Designing an antibody Fv against a BsuPI domain protein

The surface this antibody covers combines helical stretches rich in small and nonpolar side chains, exposed strands, a polar loop and an acidic patch. It belongs to an intracellular proteinase inhibitor BsuPI domain-containing protein from Bacteroidota.

Target sequence: MSNESLNIKLLVSSDTLKLSEVADFMIGLNVTNESDSPVYFNISETELYVNDKKNIAWDLAVQNGTIINLKVQPGKSKTVQWPLGDALFEQTGNIRVELRWKETVQRKEITVSK

Starting Fv: VH: QVQLQQSRAELARPGASVKMSCKASGYTFTDYRTQWVKQRPGQALEWIGYILPRNGYTKNNQKFKDKATLTADKSSSTAYMQLSSLTSDDSAVYYCARGLEASVYWGQGTTLTVSS VL: DIVLTQSPAILSVTPGDSVSLSCRASQSIYLNLHWYQQRSHESPRLLITYAENLASGIPSRFSGNGSGTDFTLNINSVETEDFGMYFCQQDLRLPFTFGGGTKLEIK

Modelled complex:
Amino acid sequence: MSNESLNIKLLVSSDTLKLSEVADFMIGLNVTNESDSPVYFNISETELYVNDKKNIAWDLAVQNGTIINLKVQPGKSKTVQWPLGDALFEQTGNIRVELRWKETVQRKEITVSK
Amino acid sequence: QVQLQQSRAELARPGASVKMSCKASGYTFTDYRTQWVKQRPGQALEWIGYILPRNGYTKNNQKFKDKATLTADKSSSTAYMQLSSLTSDDSAVYYCARGLEASVYWGQGTTLTVSS
Amino acid sequence: DIVLTQSPAILSVTPGDSVSLSCRASQSIYLNLHWYQQRSHESPRLLITYAENLASGIPSRFSGNGSGTDFTLNINSVETEDFGMYFCQQDLRLPFTFGGGTKLEIK
Repeated sequence: MSNESLNIKLLVSSDTLKLSEVADFMIGLNVTNESDSPVYFNISETELYVNDKKNIAWDLAVQNGTIINLKVQPGKSKTVQWPLGDALFEQTGNIRVELRWKETVQRKEITVSK
Repeated sequence: QVQLQQSRAELARPGASVKMSCKASGYTFTDYRTQWVKQRPGQALEWIGYILPRNGYTKNNQKFKDKATLTADKSSSTAYMQLSSLTSDDSAVYYCARGLEASVYWGQGTTLTVSS
Repeated sequence: DIVLTQSPAILSVTPGDSVSLSCRASQSIYLNLHWYQQRSHESPRLLITYAENLASGIPSRFSGNGSGTDFTLNINSVETEDFGMYFCQQDLRLPFTFGGGTKLEIK
């Protein structure tokens, strides 16, 4: 089934956090198969941008020596998340986080304070 | 090719400290967390913590916060773990692995024996 | 901490048997469950990532399934090189934790 049958959502554990709490920040994705047949979603093809800069920690989470290809049954979803906050947020400010997969783009803004 | 080469087996007395190493090659050392794992004979693996060599940030399992100190030397691409105030419970094989996530790349392990 | 409980602790089989190993998490970890094999005196070898994805170079007789709290590693037609320890691991929340292991031994 085509990529248009997959609904990809960027997941974040909070849209605000303090720098002292970055290790607890979870980020990931949910993929829903909106078609009527099983579909494979290759999460290793996703990219994360933080303030328009490609994030290496995401690349490593979705591929660390192997390809990750999630099978999603019709009408079902799968969720994966990681505690990547310490690699995403090193300074305070309003941080734009953007998940990209092929033509799909999902955005969140995260406010990081002292 | 990605490789993690760990230092030789250690023999130590109770109360001493040891510092073991994990030398990385075949990848950009500063881009990856290096994690450490303890395994006592016949027991499960225990996660000790990690270091991000780019900035020296560490996160330890609370169980090991006063036991293990994690450092890294970017110029030699080497991660270190120092174990302090050794007891017989510290006798184990210690592994390093690349990344915080599930990893294909593990060091060969360093055996520590603590005996009086 | 998230506790991973593996069962059975020991599984005695003859080569050619098919087996299933269980890992149960104390709370939902979504798909953040990985399986490792460890032979005597060796470092862990990654078998399965994210509950069901076969790691590179791992034989297809290995498979995994599950999500949330209940996970299974399957070995179809056990071969002699498969005997050893099997651990599950979660990487959702710090501290990361491992199951107590299942020893696969020859009958």

All structures and binding outcomes here are computed, not measured. Binder residues carry H: or L: for the heavy or light chain, target residues have no prefix, and numbering runs sequentially along each chain. Each round modifies the template, meaning the best design so far.

1. The predicted affinity with H:Y50→P falls far below that of the starting template. In CDR-H2, the tyrosine lies against D86 and hydrogen-bonds to it; with proline, no reliable binding arrangement emerges. Proline removes both ring and hydroxyl and constrains the backbone, any of which could explain the loss. The tyrosine stays.

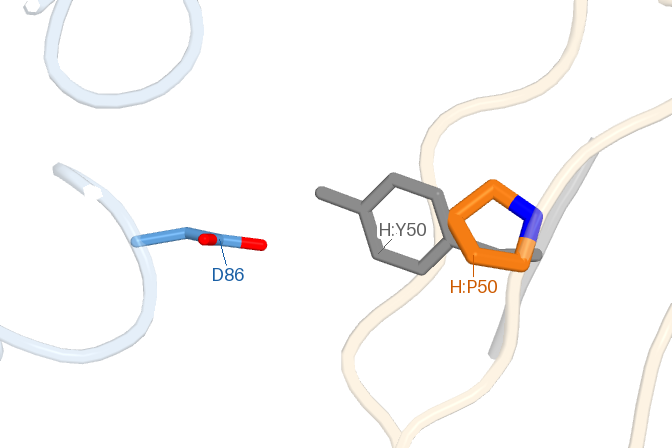
H:Y50→P near D86, with the variant laid onto the earlier pose, the old side chain gray, the new one orange and the target blue. In every panel, a dashed line is a polar contact in that particular model; the text goes by what most predictions agree on, which may be fewer bonds.

2. For L:N32→L with L:N53→H, the binding outlook is likely strongly negative. These asparagines, in CDR-L1 and CDR-L2, hydrogen-bond to the backbone of Q81 and N69 respectively, and the variant cannot be placed with confidence. Leucine has no polar side-chain group and histidine has a different geometry, but their effects cannot be separated. Both are dropped.

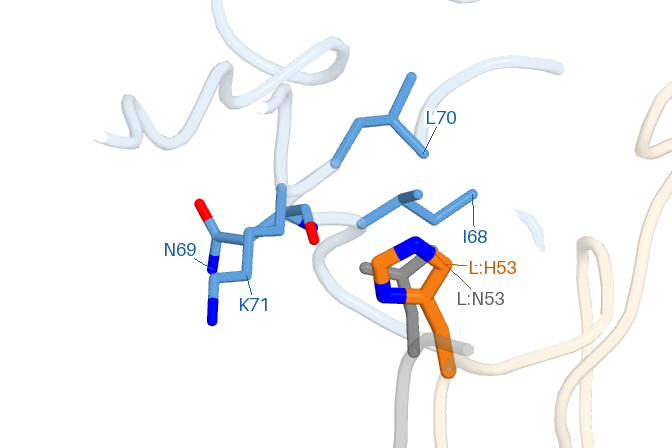
L:N53→H beside I68, N69, L70 and K71.

3. Relative to the template, H:D31→F with H:Y105→L gives a roughly equivalent predicted binder. Phenylalanine in CDR-H1 rests on I56 as aspartate does, while leucine in CDR-H3 gives up the tyrosine's contact with G65. Contacts with N64, A61 and M26 also disappear elsewhere, apparently at little net cost. The template is unchanged.

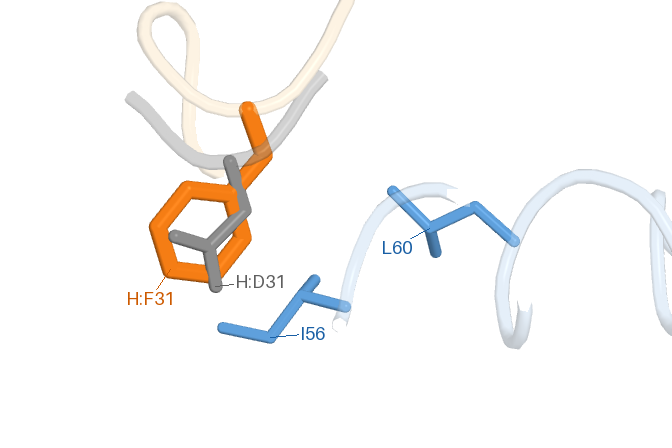
H:D31→F with I56 and L60.

4. The modelled affinity conferred by L:A55→D about equals that of the template. Either residue at this CDR-L2 position only grazes T66, suggesting that the charge has little to engage. Contacts with N64, A61 and Q81 lapse elsewhere, and the replacement is not kept.

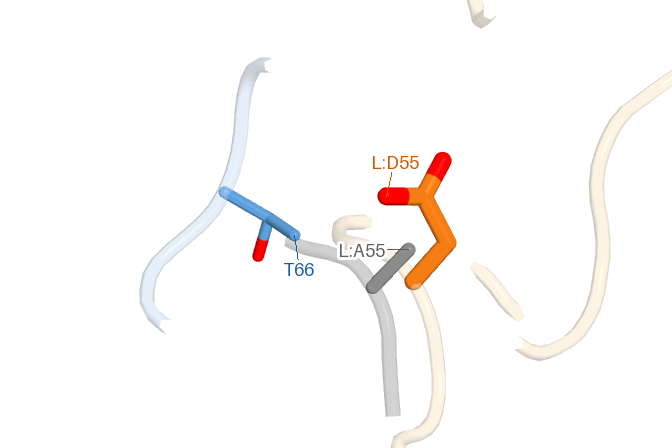
L:A55→D next to T66.

5. The predicted binding outlook for L:L31→R is strongly negative. This CDR-L1 leucine nestles against L70, K78 and V80, whereas the arginine variant finds no dependable fit. A long, positive side chain probably suits neither the nonpolar pair nor the neighbouring lysine. Leucine remains.

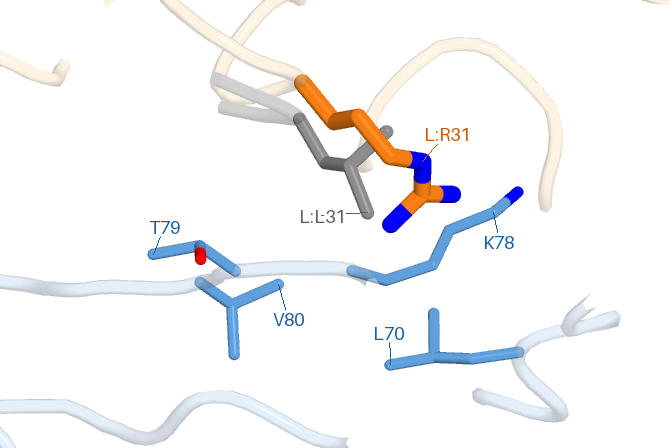
L:L31→R among L70, K78, T79 and V80.

6. Compared with the template, H:Y50→S with H:R98→K is expected to make a much poorer binder. The original residues hydrogen-bond to D86 and, from CDR-H3, to N64; the variant's placement is uncertain. Serine keeps a hydroxyl but lacks tyrosine's reach and packing surface. That would fit round 1, although the lysine may contribute too. Neither is adopted.

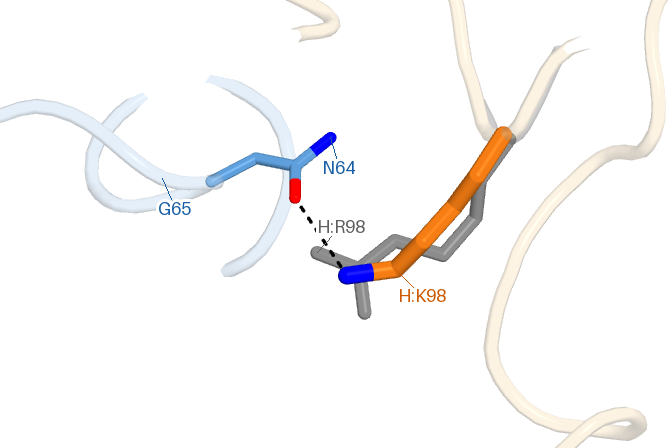
H:R98→K near N64 and G65.

7. The predicted affinity conferred by H:D31→Y with H:E101→M far exceeds that of the template. Tyrosine covers both I56 and L60, where aspartate reaches only I56. Methionine in CDR-H3 loses glutamate's contact with A61 and has no consistent partner yet, while H:N55 gains a hydrogen bond to the D86 backbone. Removing two negative charges beside a largely nonpolar helix plausibly helps, but neither replacement can take sole credit. Both enter the template.

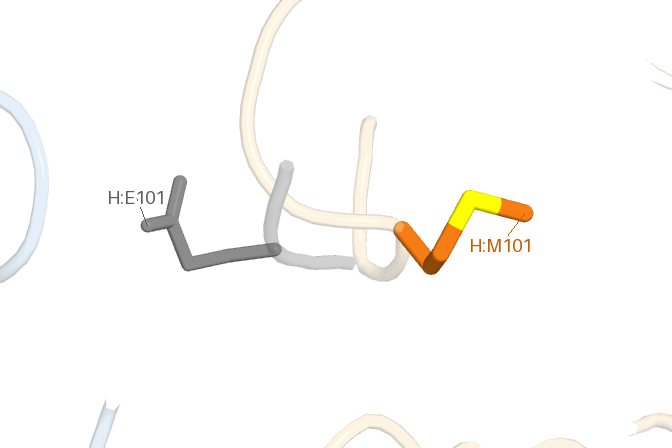
H:E101→M, with the old binder laid onto the new pose and no target residue close enough to draw.

8. For H:S103→D, the binding outlook is likely positive. This CDR-H3 position shifts from brushing N64 to brushing G65 and T66, which hardly explains the gain. The effect may be indirect: H:M101 now meets W58 and H:Y57 hydrogen-bonds to the A23 backbone, although H:A102 loses its backbone bond to N64. The aspartate is carried forward.

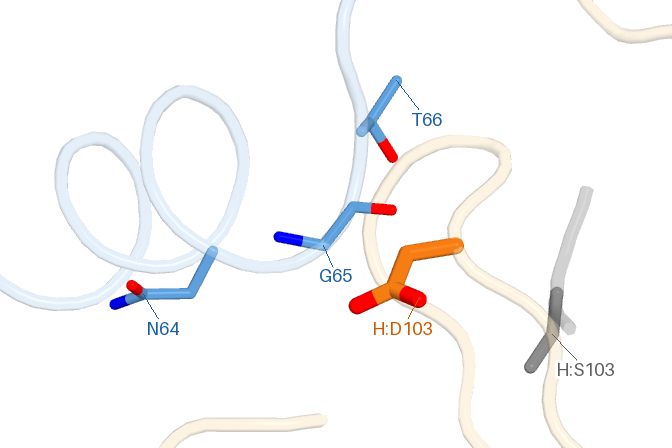
H:S103→D alongside N64, G65 and T66.

9. Relative to the template, H:D103→T with L:E52→W yields a binder of similar computed strength. Threonine loses the faint contact with G65 and T66, and tryptophan in CDR-L2 trades a salt bridge with K78 for a glancing touch. H:V104 picks up G65 while H:Y57 loses its bond to A23. The salt bridge seems dispensable in this combination, but the template stands.

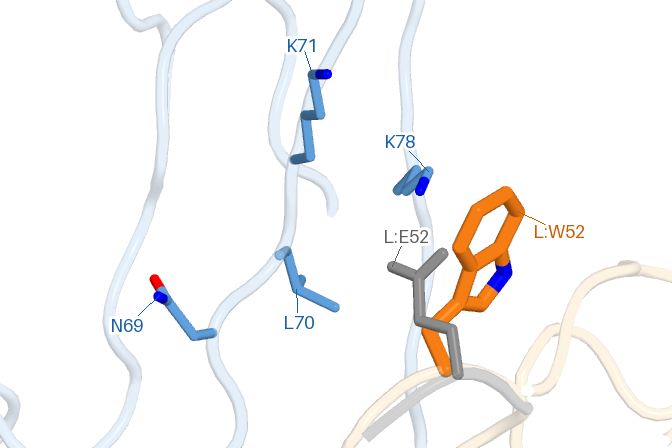
L:E52→W with N69, L70, K71 and K78.

10. The expected affinity with H:M101→T and L:Y30→D trails the template's by a wide margin. In the template, methionine lies against W58, A61, V62 and W82; the shorter, polar threonine holds none of them, and H:L100 loses A61 and L84. In CDR-L1, aspartate exchanges tyrosine's packing on T79 for a hydrogen bond to Q81. Lost hydrophobic packing is a plausible cause, though it is not isolated. The pair is discarded.

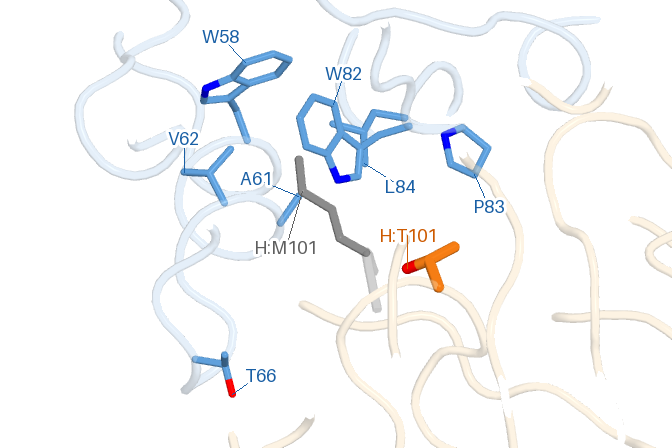
H:M101→T facing W58, A61, V62, W82 and L84.

11. For H:Y31→R, H:Y57→D, H:L100→F and L:L92→K together, the modelled binding outlook is strongly negative. In the template, H:Y31 covers I56 and L60, and H:Y57 in CDR-H2 meets V22, A23 and D86. H:L100 in CDR-H3 touches A57, A61 and L84, and L:L92 in CDR-L3 meets M26 and Q81. No convincing complex forms in the prediction. New charges at packing sites, including an acid near D86, or crowding by phenylalanine could be responsible. None is retained.

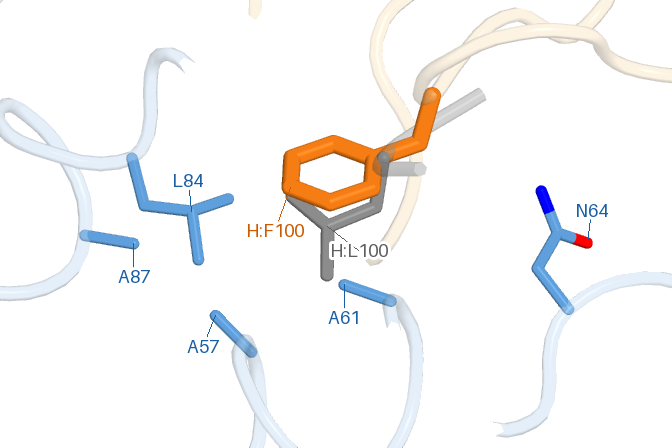
H:L100→F amid A57, A61, N64, L84 and A87.

12. Against the template, H:Y57→R makes an about equally good predicted binder. Arginine gives up V22 and A23 but still lies against D86 and hydrogen-bonds to the backbone of D86 and F89. H:K59 also gains a salt bridge with D24. The polar gains seem to offset the losses, and the template keeps its tyrosine.

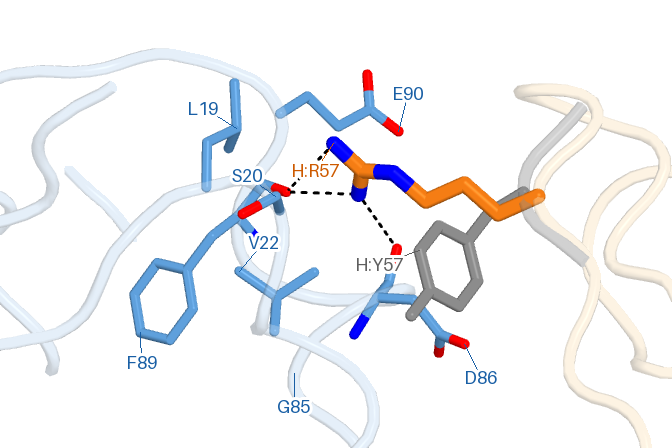
H:Y57→R near V22, D86, F89 and E90.

13. The computed affinity conferred by H:L52→F, H:N55→R, H:A102→V and L:Y30→L exceeds that of the template. In CDR-H2, phenylalanine keeps leucine's contacts with D86 and A87. Arginine swaps hydrogen bonds to the D86 backbone and E90 for one to the F89 backbone, while still resting on E90, where positive charge should be welcome. Valine turns a slight CDR-H3 contact with T66 into a hydrogen bond through its own backbone, and L:L30 meets Q81 instead of T79. H:Y31 adds A57 and H:L100 adds A87, though H:R54 and H:Y57 lose bonds to the target backbone. The gain belongs to the group, and all four join the template.

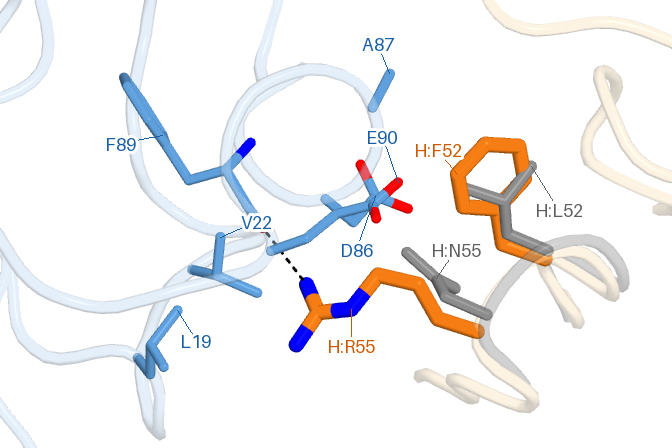
H:N55→R and H:L52→F with D86, A87, F89 and E90.

14. With H:F52→L, H:Y57→F, H:M101→G and L:L30→Y, the binding outlook is likely strongly negative. The two CDR-H2 positions keep their partners, L:Y30 returns from Q81 to T79, and L:L31 gains L70. Glycine, however, leaves W58, A61, V62 and W82 without their methionine, and H:Y31 and H:L100 lose some packing. The parallel with round 10 points to H:M101, although both rounds include other replacements. The template is retained.

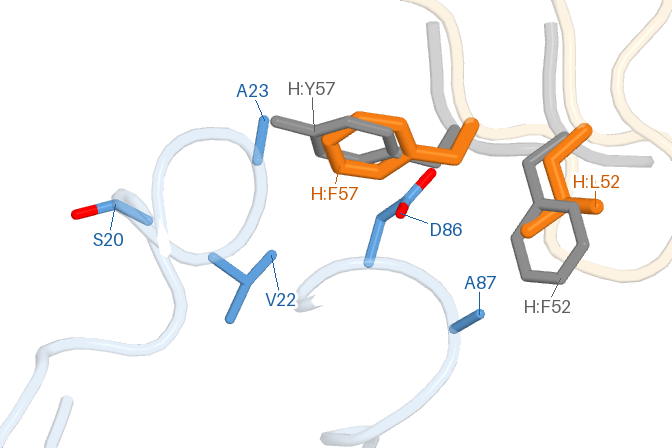
H:Y57→F and H:F52→L beside V22, A23, D86 and A87.

15. Relative to the template, H:Y50→G, H:R55→F, H:V102→I and L:L30→A make a far poorer predicted binder. The template residues hydrogen-bond to D86, F89 and T66 and lean on Q81, respectively; the variant has no trustworthy placement to compare. Losing H:Y50 again accompanies a large drop, but the other replacements may share the blame. All are rejected.

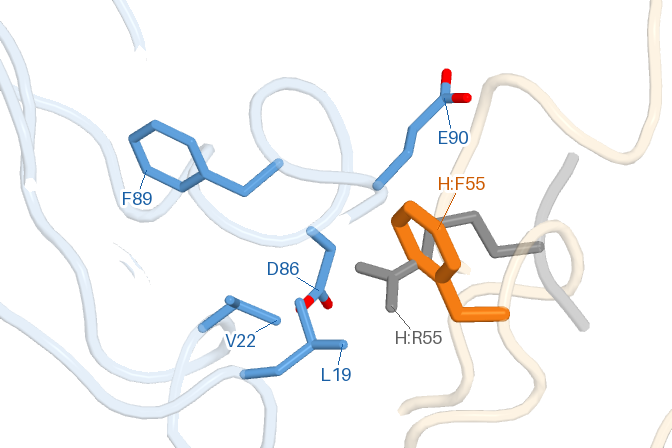
H:R55→F near L19, V22, D86, F89 and E90.

The best design is the template from round 13, predicted to bind far better than the start through a confidently modelled interface. It carries H:D31→Y, H:L52→F, H:N55→R, H:E101→M, H:A102→V, H:S103→D and L:Y30→L.

Final Fv: VH: QVQLQQSRAELARPGASVKMSCKASGYTFTYYRTQWVKQRPGQALEWIGYIFPRRGYTKNNQKFKDKATLTADKSSSTAYMQLSSLTSDDSAVYYCARGLMVDVYWGQGTTLTVSS VL: DIVLTQSPAILSVTPGDSVSLSCRASQSILLNLHWYQQRSHESPRLLITYAENLASGIPSRFSGNGSGTDFTLNINSVETEDFGMYFCQQDLRLPFTFGGGTKLEIK

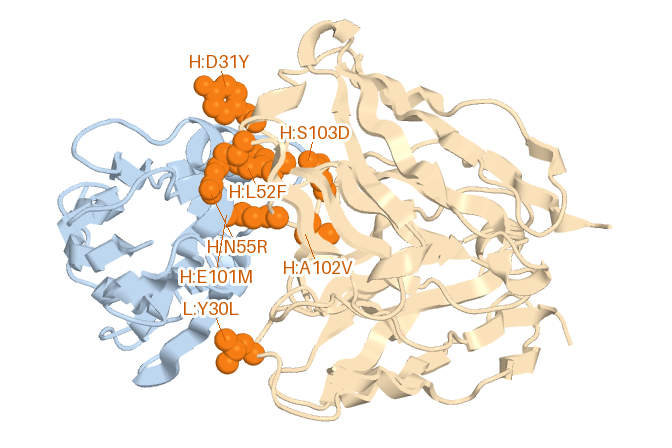
The whole final complex, with the target pale blue, the binder pale orange and side chains that differ from the start as orange spheres.

The predictions favor nonpolar coverage of the target's helical surface from I56 to V62 and nearby W82 and L84, supplied by tyrosine at H:31, leucine at H:100 and a long, flexible methionine at H:101. Around the acidic D86 and E90, they favor tyrosine at H:50, accompanied in the best design by arginines at H:33, H:54 and H:55, the first two never varied. Along the strands, they favor leucine at L:31 and, less certainly, a backbone-bonding asparagine at L:32. Aspartate at H:103 appears to help indirectly, while H:57 accepts tyrosine or arginine and L:55 tolerates an acid.

The changes to avoid, by these predictions, are removing the ring at H:50, shortening H:101, placing arginine at L:31 and charging several packing positions at once. Much of this evidence comes from grouped replacements, so it supports the overall chemical pattern more firmly than any single residue's share.